# Mutating a nanobody against a VapC family toxin

The target is a VapC family toxin of a type II toxin-antitoxin system from Actinomycetes.

Target sequence: MAGRRVAGDGTLVLDSEGLSKLVSGDARARSYLEIARGRRARVVVSAITLTEVLRGGAGDVLVHRVLSRIAIVPVSAEIARAAGELLGATGLSGHRCAIDAVVAATALDLARPVVILTSDPDDLNQLVDEPERPKHERVVVRHV

Starting nanobody, numbered sequentially like the target: EVQLVESGGGLVQAGGSLRLSCVASGITISDDDMAWYRQPPGNERDWVATIMDDEPIYADSVKGRFTVSRDNAKNTLYLQMNSLEPEDTATYYCWDLDKEIWGQGTLVTVSS

Backbone model:
């Protein structure tokens, strides 16, 4: 991946709610996107998020327009395994939190600094917690 | 009466310096993500700098010349602008991302 190492500063991850807020034009979500673009950060979603936001109909038009401008990160077997380990370590319910765990595992594997936008930060905060890592290197969850 | 009030703008010669202040009242900004934006005449509002978890982040166009900081005791966000260029001419706005509040803006004019 040599040609992809030279980029901006870090990664912005949108979960389904973060993506939906951006699609609807939410001011806070847009501000975080502007900051990411200005610092040349990657803007991504996990491929698992597509299962939450796309239904195959005309209502998807605006979602596809936004997705055309951001990267979709596939869910590899390694990411899925890491997500399961996060659930085990946190004690969160696998059935309730599987998608959040995939998003968290993806974020933890991306170029730092990483910011996750979500409307429900509690579970993601637990899943991405890295108390032994320096604060400025941690994955950060922001509520939108 | 929640508000952000910017000050410190004015006319300055190229190469000069200015320090902008954004004083918050009715809210506490110490735990908030705070940003500076600017709107050049006739153009859209552009991001300048953010302070997030006390770490500053800068747009490429100002990196090395501008410094964002916060004084929690004074509930104030600062933007120190050095080595100013005519392209820095704009109205500068303070933005509280957590509370979604903009300041009124302060005009900076950089003459050549």
């Amino acid at each position: 991946m040599a040609g992809r190492r030279v980029a901006g500063d870090g990664t912005l991850v949108l979960d389904s709610e973060g993506l939906s807020k951006l699609v609807s034009g939410d001011a806070r979500a847009r501000s975080y996107l502007e900051i990411a673009r200005g610092r040349r950060a990657r803007v991504v979603v996990s491929a698992i998020t597509l299962t939450e936001v796309l239904r195959g109909g005309a209502g998807d038009v605006l979602v596809h327009r936004v997705l055309s401008r951001i990267a979709i990160v596939p869910v590899s077997a390694e990411i899925a395994r890491a997500a399961g380990e996060l659930l085990g370590a946190t004690g969160l319910s696998g059935h309730r939190c599987a998608i959040d765990a995939v998003v968290a595992a993806t974020a933890l594997d991306l170029a730092r600094p990483v910011v996750i936008l979500t409307s429900d930060p509690d579970d993601l905060n637990q899943l991405v917690d890295e108390p032994e890592r320096p604060k400025h290197e941690r994955v950060v969850v922001r509520h939108v | 009466e929640v508000q952000l009030v910017e000050s410190g703008g004015g006319l300055v010669q190229a190469g000069g310096s200015l320090r902008l202040s954004c004083v918050a009242s009715g809210i506490t900004i110490s735990d908030d993500d705070m940003a500076w934006y600017r709107q050049p005449p006739g153009n859209e509002r552009d991001w300048v700098a953010t302070i997030m978890d006390d770490e500053p982040i800068y747009a490429d166009s100002v990196k090395g010349r501008f410094t964002v900081s916060r004084d929690n005791a004074k509930n104030t966000l600062y933007l120190q602008m050095n080595s100013l260029e005519p392209e820095d001419t704009a109205t500068y706005y303070c933005w509280d991302l957590d509370k979604e509040i903009w300041g009124q803006g302060t005009l900076v004019t950089v003459s050549s």

All structures and changes in binding described here are computed predictions, not measurements.

## 1. Positions 33, 57, 97 and 100

The first step puts serine in place of the nanobody's Asp33, phenylalanine in place of Ile57, methionine in place of Leu97 and aspartate in place of Glu100. On the target, Asp33 bonds to Tyr32 and Arg142, Ile57 meets Arg39, Leu97 contacts Arg28, Ser31 and Tyr32, and Glu100 pairs with Arg28.

Predicted binding is much weaker, and the starting design remains the reference. No reliable placement emerges, and the loss cannot be assigned to any one mutation.

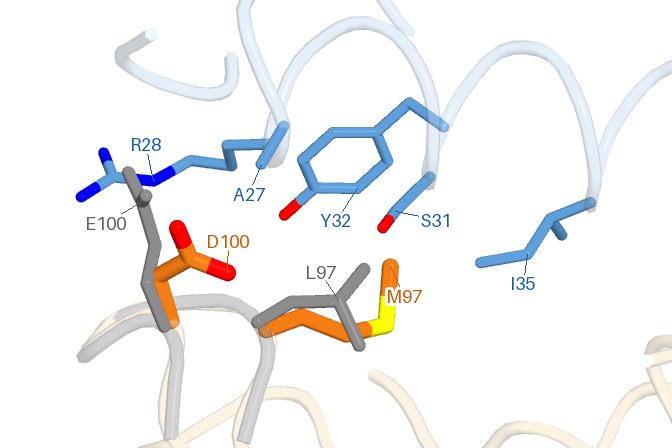
Methionine in place of Leu97 and aspartate in place of Glu100, overlaid on the earlier pose near Arg28, Ser31 and Tyr32, with old side chains gray, new ones orange and target residues blue. Here and below, any dashes link polar atoms that lie close in one sampled model; a bond that most other predictions lack is treated as absent in the text.

## 2. Position 52

Leucine goes in place of Met52, a CDR2 residue lying against the target's Tyr32 and Arg142.

Predicted affinity increases, making this variant the reference. Leu52 contacts the target's Val115, while neighboring Asp53 settles against Val140 and Arg142, and Asp54 gains a salt bridge to Lys135. The shorter hydrophobic side chain may let the whole loop sit closer.

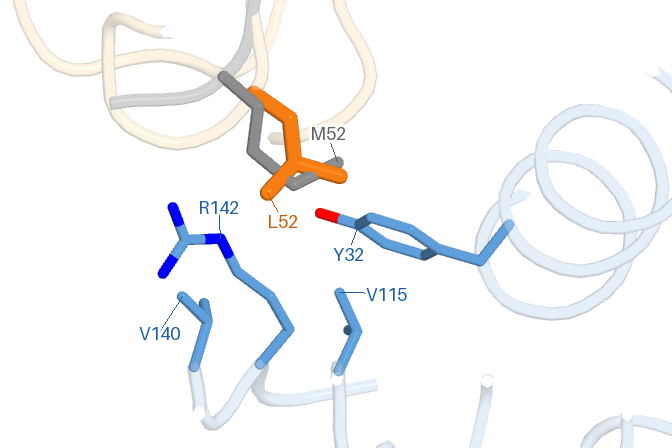
Leucine in place of Met52, with target Tyr32, Val115, Val140 and Arg142.

## 3. Position 53

This step tests alanine in place of Asp53, which touches the target's Val140 and forms a salt bridge with Arg142.

By the model, the variant is far less likely to bind, and it is discarded. Its position on the target is uncertain, but alanine has no charge to offer the arginine, a probable cause.

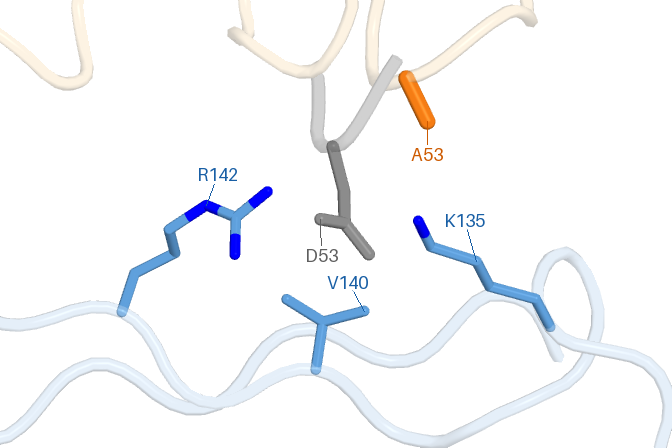
Alanine in place of Asp53, with target Lys135, Val140 and Arg142.

## 4. Position 59

The mutation is isoleucine in place of Ala59, which only grazes the target's Gly38.

The reference stands, as predicted affinity decreases sharply. Ile59 is still marginal to Gly38, but Leu52, Asp53 and Asp54 lose their respective contacts with the target's Val115, Val140 and Lys135. The added bulk may displace CDR2, although no local clash is evident from the contacts.

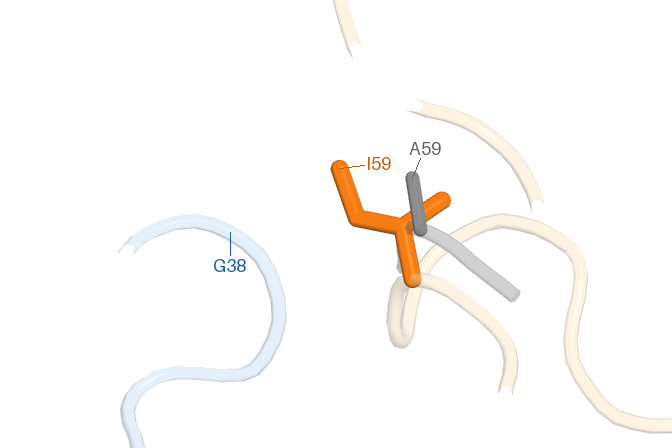
Isoleucine in place of Ala59, beside target Gly38.

## 5. Position 97

Methionine in place of Leu97 is now tested alone. This CDR3 leucine rests on Ser31 and Tyr32 of a target helix.

The variant is markedly inferior by the score and is dropped. The model cannot place it with confidence; a longer, more flexible side chain may fit the helix surface poorly.

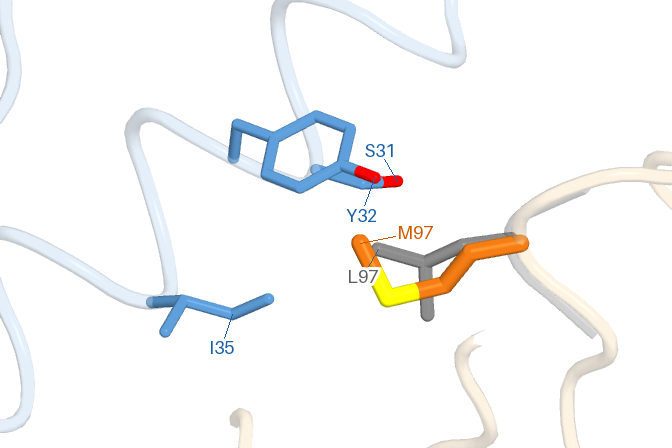
Methionine in place of Leu97, with target Ser31, Tyr32 and Ile35.

## 6. Position 52

Here the nanobody carries isoleucine in place of Leu52, the residue touching the target's Val115.

Predicted binding is far weaker, so leucine stays. No dependable complex is obtained. Because the two residues are isomers, shape is the likely issue: isoleucine branches closer to the backbone.

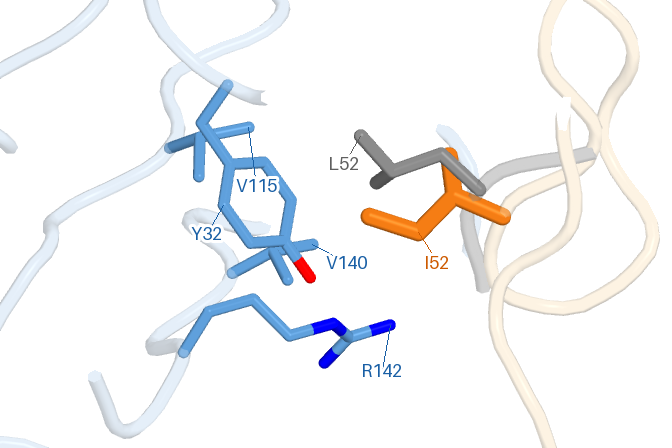
Isoleucine in place of Leu52, overlaid on the earlier pose with target Tyr32, Val115, Val140 and Arg142.

## 7. Position 100

Aspartate in place of Glu100 shortens a CDR3 side chain that lies along the target's Arg28, near the like-charged Asp26.

A large decrease in predicted affinity follows, and glutamate is retained. The binding geometry is unresolved. With the charge unchanged, glutamate's extra reach toward Arg28 plausibly matters.

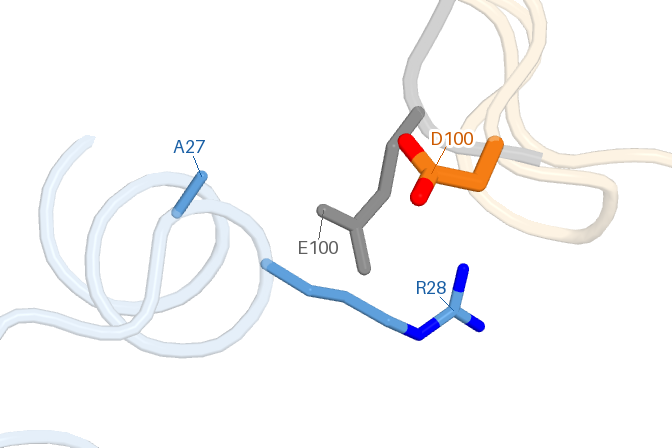
Aspartate in place of Glu100, with target Ala27 and Arg28.

## 8. Position 55

The next mutation is glutamine in place of Glu55, a CDR2 residue resting against the target's His136.

The variant is superior by the score and becomes the reference. Gln55 keeps the same contact, so the contacts do not explain the gain. A neutral amide might ease repulsion from the nanobody's adjacent Asp53 and Asp54.

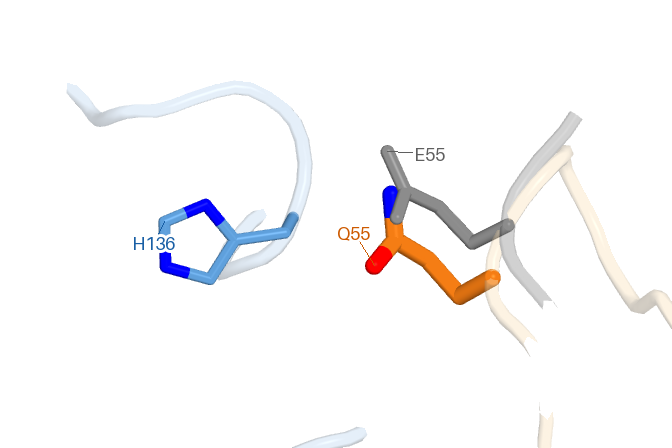
Glutamine in place of Glu55, beside target His136.

## 9. Position 97

This step introduces isoleucine in place of Leu97, which touches the target's Ser31 and Tyr32 and makes a backbone hydrogen bond to Arg28.

Predicted binding is weaker, leaving the reference unchanged. Ile97 still meets Ser31 and Tyr32 but lacks the hydrogen bond. Trp47, Asp53 and Trp95 also lose packing against the target's Arg39, Arg142 and Ser31, respectively. In this sequence context, the altered branching may shift the nanobody on the helix.

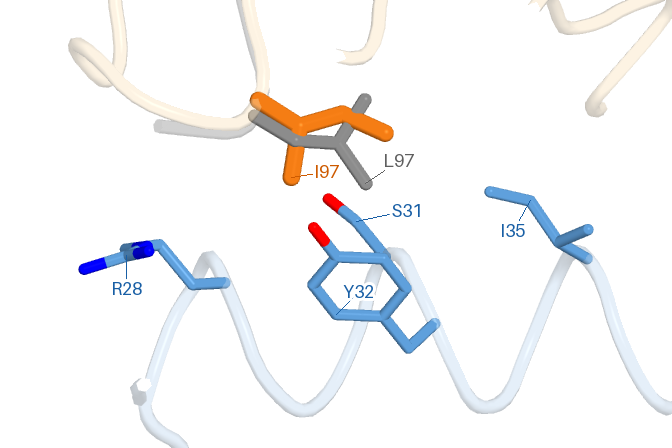
Isoleucine in place of Leu97, with target Arg28, Ser31, Tyr32 and Ile35.

## 10. Position 59

Valine is tried in place of Ala59, at the fringe of the interface by the target's Gly38.

The model finds this variant more likely to bind, and it is carried forward. Val59 also only brushes Gly38, so no new contact accounts for the result. Given step 4, there may be room for valine but not for isoleucine's additional carbon.

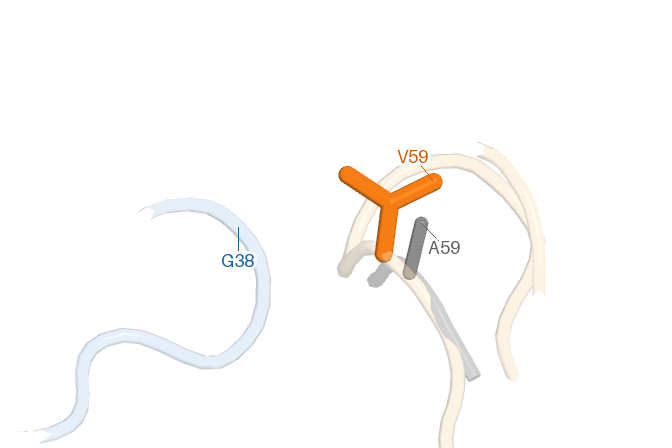
Valine in place of Ala59, beside target Gly38.

## 11. Position 52

The variant has phenylalanine in place of Leu52, which now touches both Tyr32 and Val115 of the target.

Predicted affinity decreases steeply, and the mutation is not kept. The model settles on no clear arrangement. The rigid ring is probably too large for a space that accommodates leucine and, less favorably, methionine.

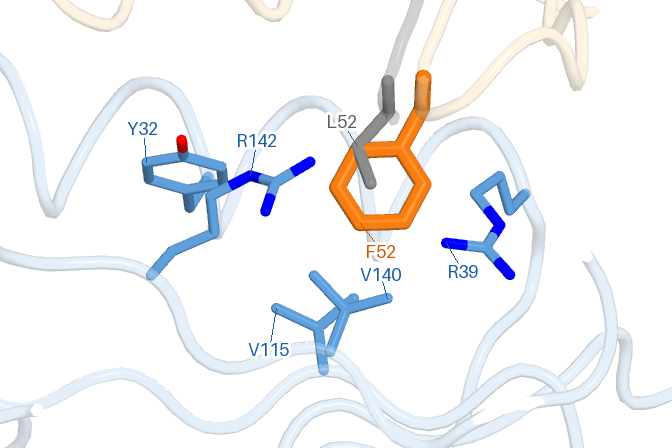
Phenylalanine in place of Leu52, with target Tyr32, Val115, Val140 and Arg142.

## 12. Position 53

Glycine goes in place of Asp53, which in this reference forms salt bridges with the target's Lys135 and Arg142 and touches Val140.

By the score the variant is far inferior, so aspartate stays. Gly53 scarcely reaches Arg142, and Leu52 parts from the target's Tyr32 and Val115. Together with step 3, this suggests that the carboxylate anchors CDR2.

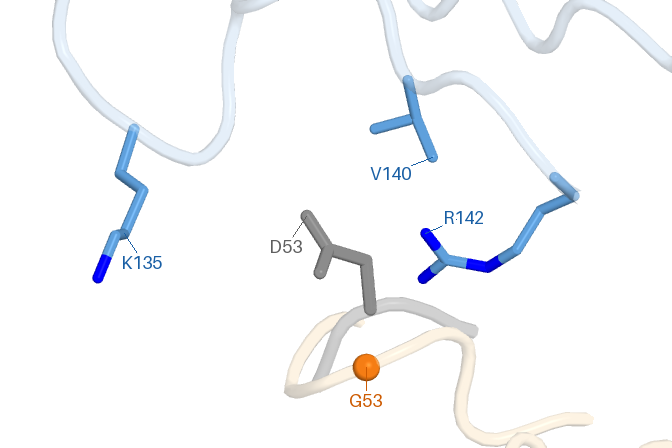
Glycine in place of Asp53, with target Lys135, Val140 and Arg142.

## 13. Positions 57, 58, 97 and 98

This step combines leucine in place of Ile57, serine in place of Tyr58, isoleucine in place of Leu97 and serine in place of Asp98. On the target, Ile57 contacts Ile35 and Arg39, Tyr58 skims Gly38, and Leu97 lies against Ser31, Tyr32 and Ile35. The backbones of Leu97 and Asp98 hydrogen-bond to Arg28.

Predicted binding is stronger, and the combination becomes the reference. Leu57 keeps Arg39, Ser58 has no lasting contact, Ile97 meets Arg28, Ser31 and Tyr32, and Ser98 only brushes Arg28. Both backbone bonds disappear, as does the packing of Trp47 and Trp95 against the target's Arg39 and Ser31. These contacts do not explain the gain, and no single mutation can be credited. Since Ile97 alone was unfavorable, its effect may depend on context or be outweighed by the others.

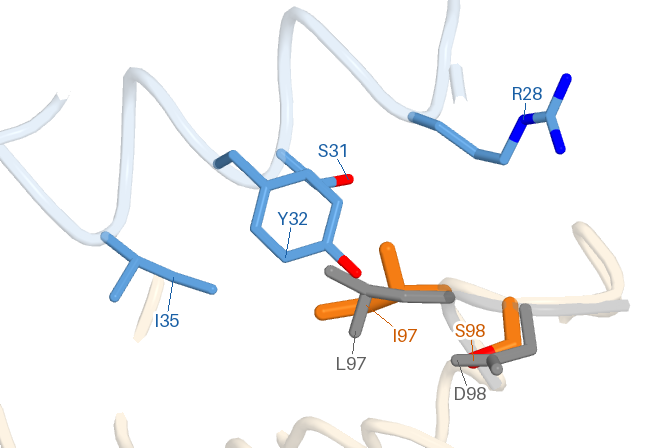
Isoleucine in place of Leu97 and serine in place of Asp98, with target Arg28, Ser31, Tyr32 and Ile35.

## 14. Position 50

The mutation is leucine in place of Thr50, a CDR2 residue touching the target's Ile35.

The variant is much less likely to bind, by the model, and is set aside. Leu50 still meets Ile35 and Trp47 regains the target's Arg39, but Leu52 loses Tyr32. The larger side chain may push CDR2 away from the helix.

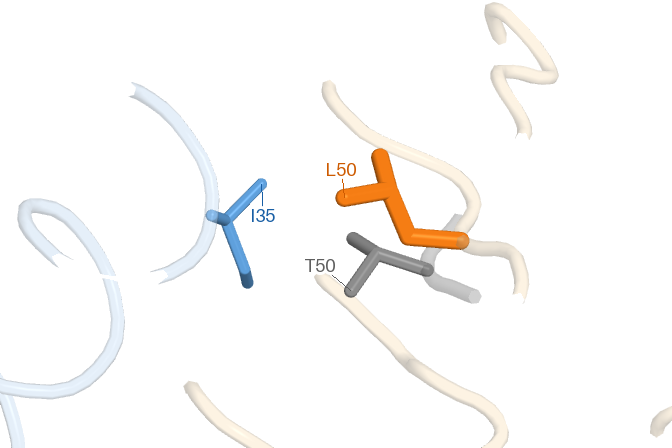
Leucine in place of Thr50, beside target Ile35.

## 15. Positions 33, 54, 95 and 97

The nanobody receives histidine in place of Asp33, tryptophan in place of Asp54, asparagine in place of Trp95 and tryptophan in place of Ile97. On the target, Asp33 bonds to Tyr32 and Arg142, Asp54 grazes Lys135, Trp95 touches Ala27 and hydrogen-bonds to Ser31, and Ile97 contacts Arg28, Ser31 and Tyr32.

Predicted affinity decreases greatly, and the reference holds. The complex cannot be modelled reliably. Lost polar bonds and added bulk could both contribute, but their effects cannot be separated.

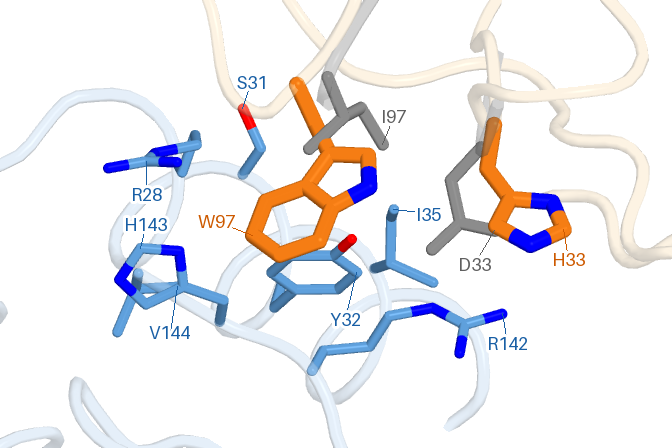
Tryptophan in place of Ile97 and histidine in place of Asp33, overlaid on the earlier pose with target Arg28, Ser31, Tyr32 and Arg142.

## The resulting design

The best design, from step 13, carries Leu52, Gln55, Leu57, Ser58, Val59, Ile97 and Ser98. Its predicted binding is far stronger than the starting design's, and its interface is modelled with confidence.

Final sequence: EVQLVESGGGLVQAGGSLRLSCVASGITISDDDMAWYRQPPGNERDWVATILDDQPLSVDSVKGRFTVSRDNAKNTLYLQMNSLEPEDTATYYCWDISKEIWGQGTLVTVSS

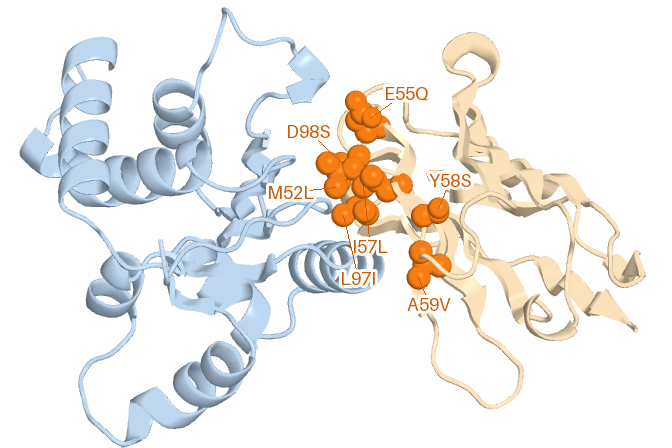
The final complex, with the target pale blue, the nanobody pale orange and side chains that differ from the start as orange spheres.

## What the predictions favor

The predictions favor acidic side chains facing the target's arginines: Asp33 and Asp53 at Arg142, Asp60 at Arg40, and Glu100 at Arg28. Single mutations support the need for Asp53 and for glutamate's length at 100. Beside the target's His136, neutral Gln55 is preferred to glutamate.

Hydrophobic positions favor closely fitted side chains: Leu52 against the target's Tyr32 and Val115, the small Thr50 against Ile35, and Val59 by Gly38. Position 97 suits leucine, or isoleucine alongside Leu57, Ser58 and Ser98. The nanobody's Tyr37, Trp47 and Trp95 also engage the target's Glu34, Ile35 and Ser31, respectively, although none is tested alone.

The changes to avoid are removing the carboxylate at 53, shortening Glu100, and introducing leucine at 50, isoleucine or phenylalanine at 52, isoleucine at 59 or methionine at 97.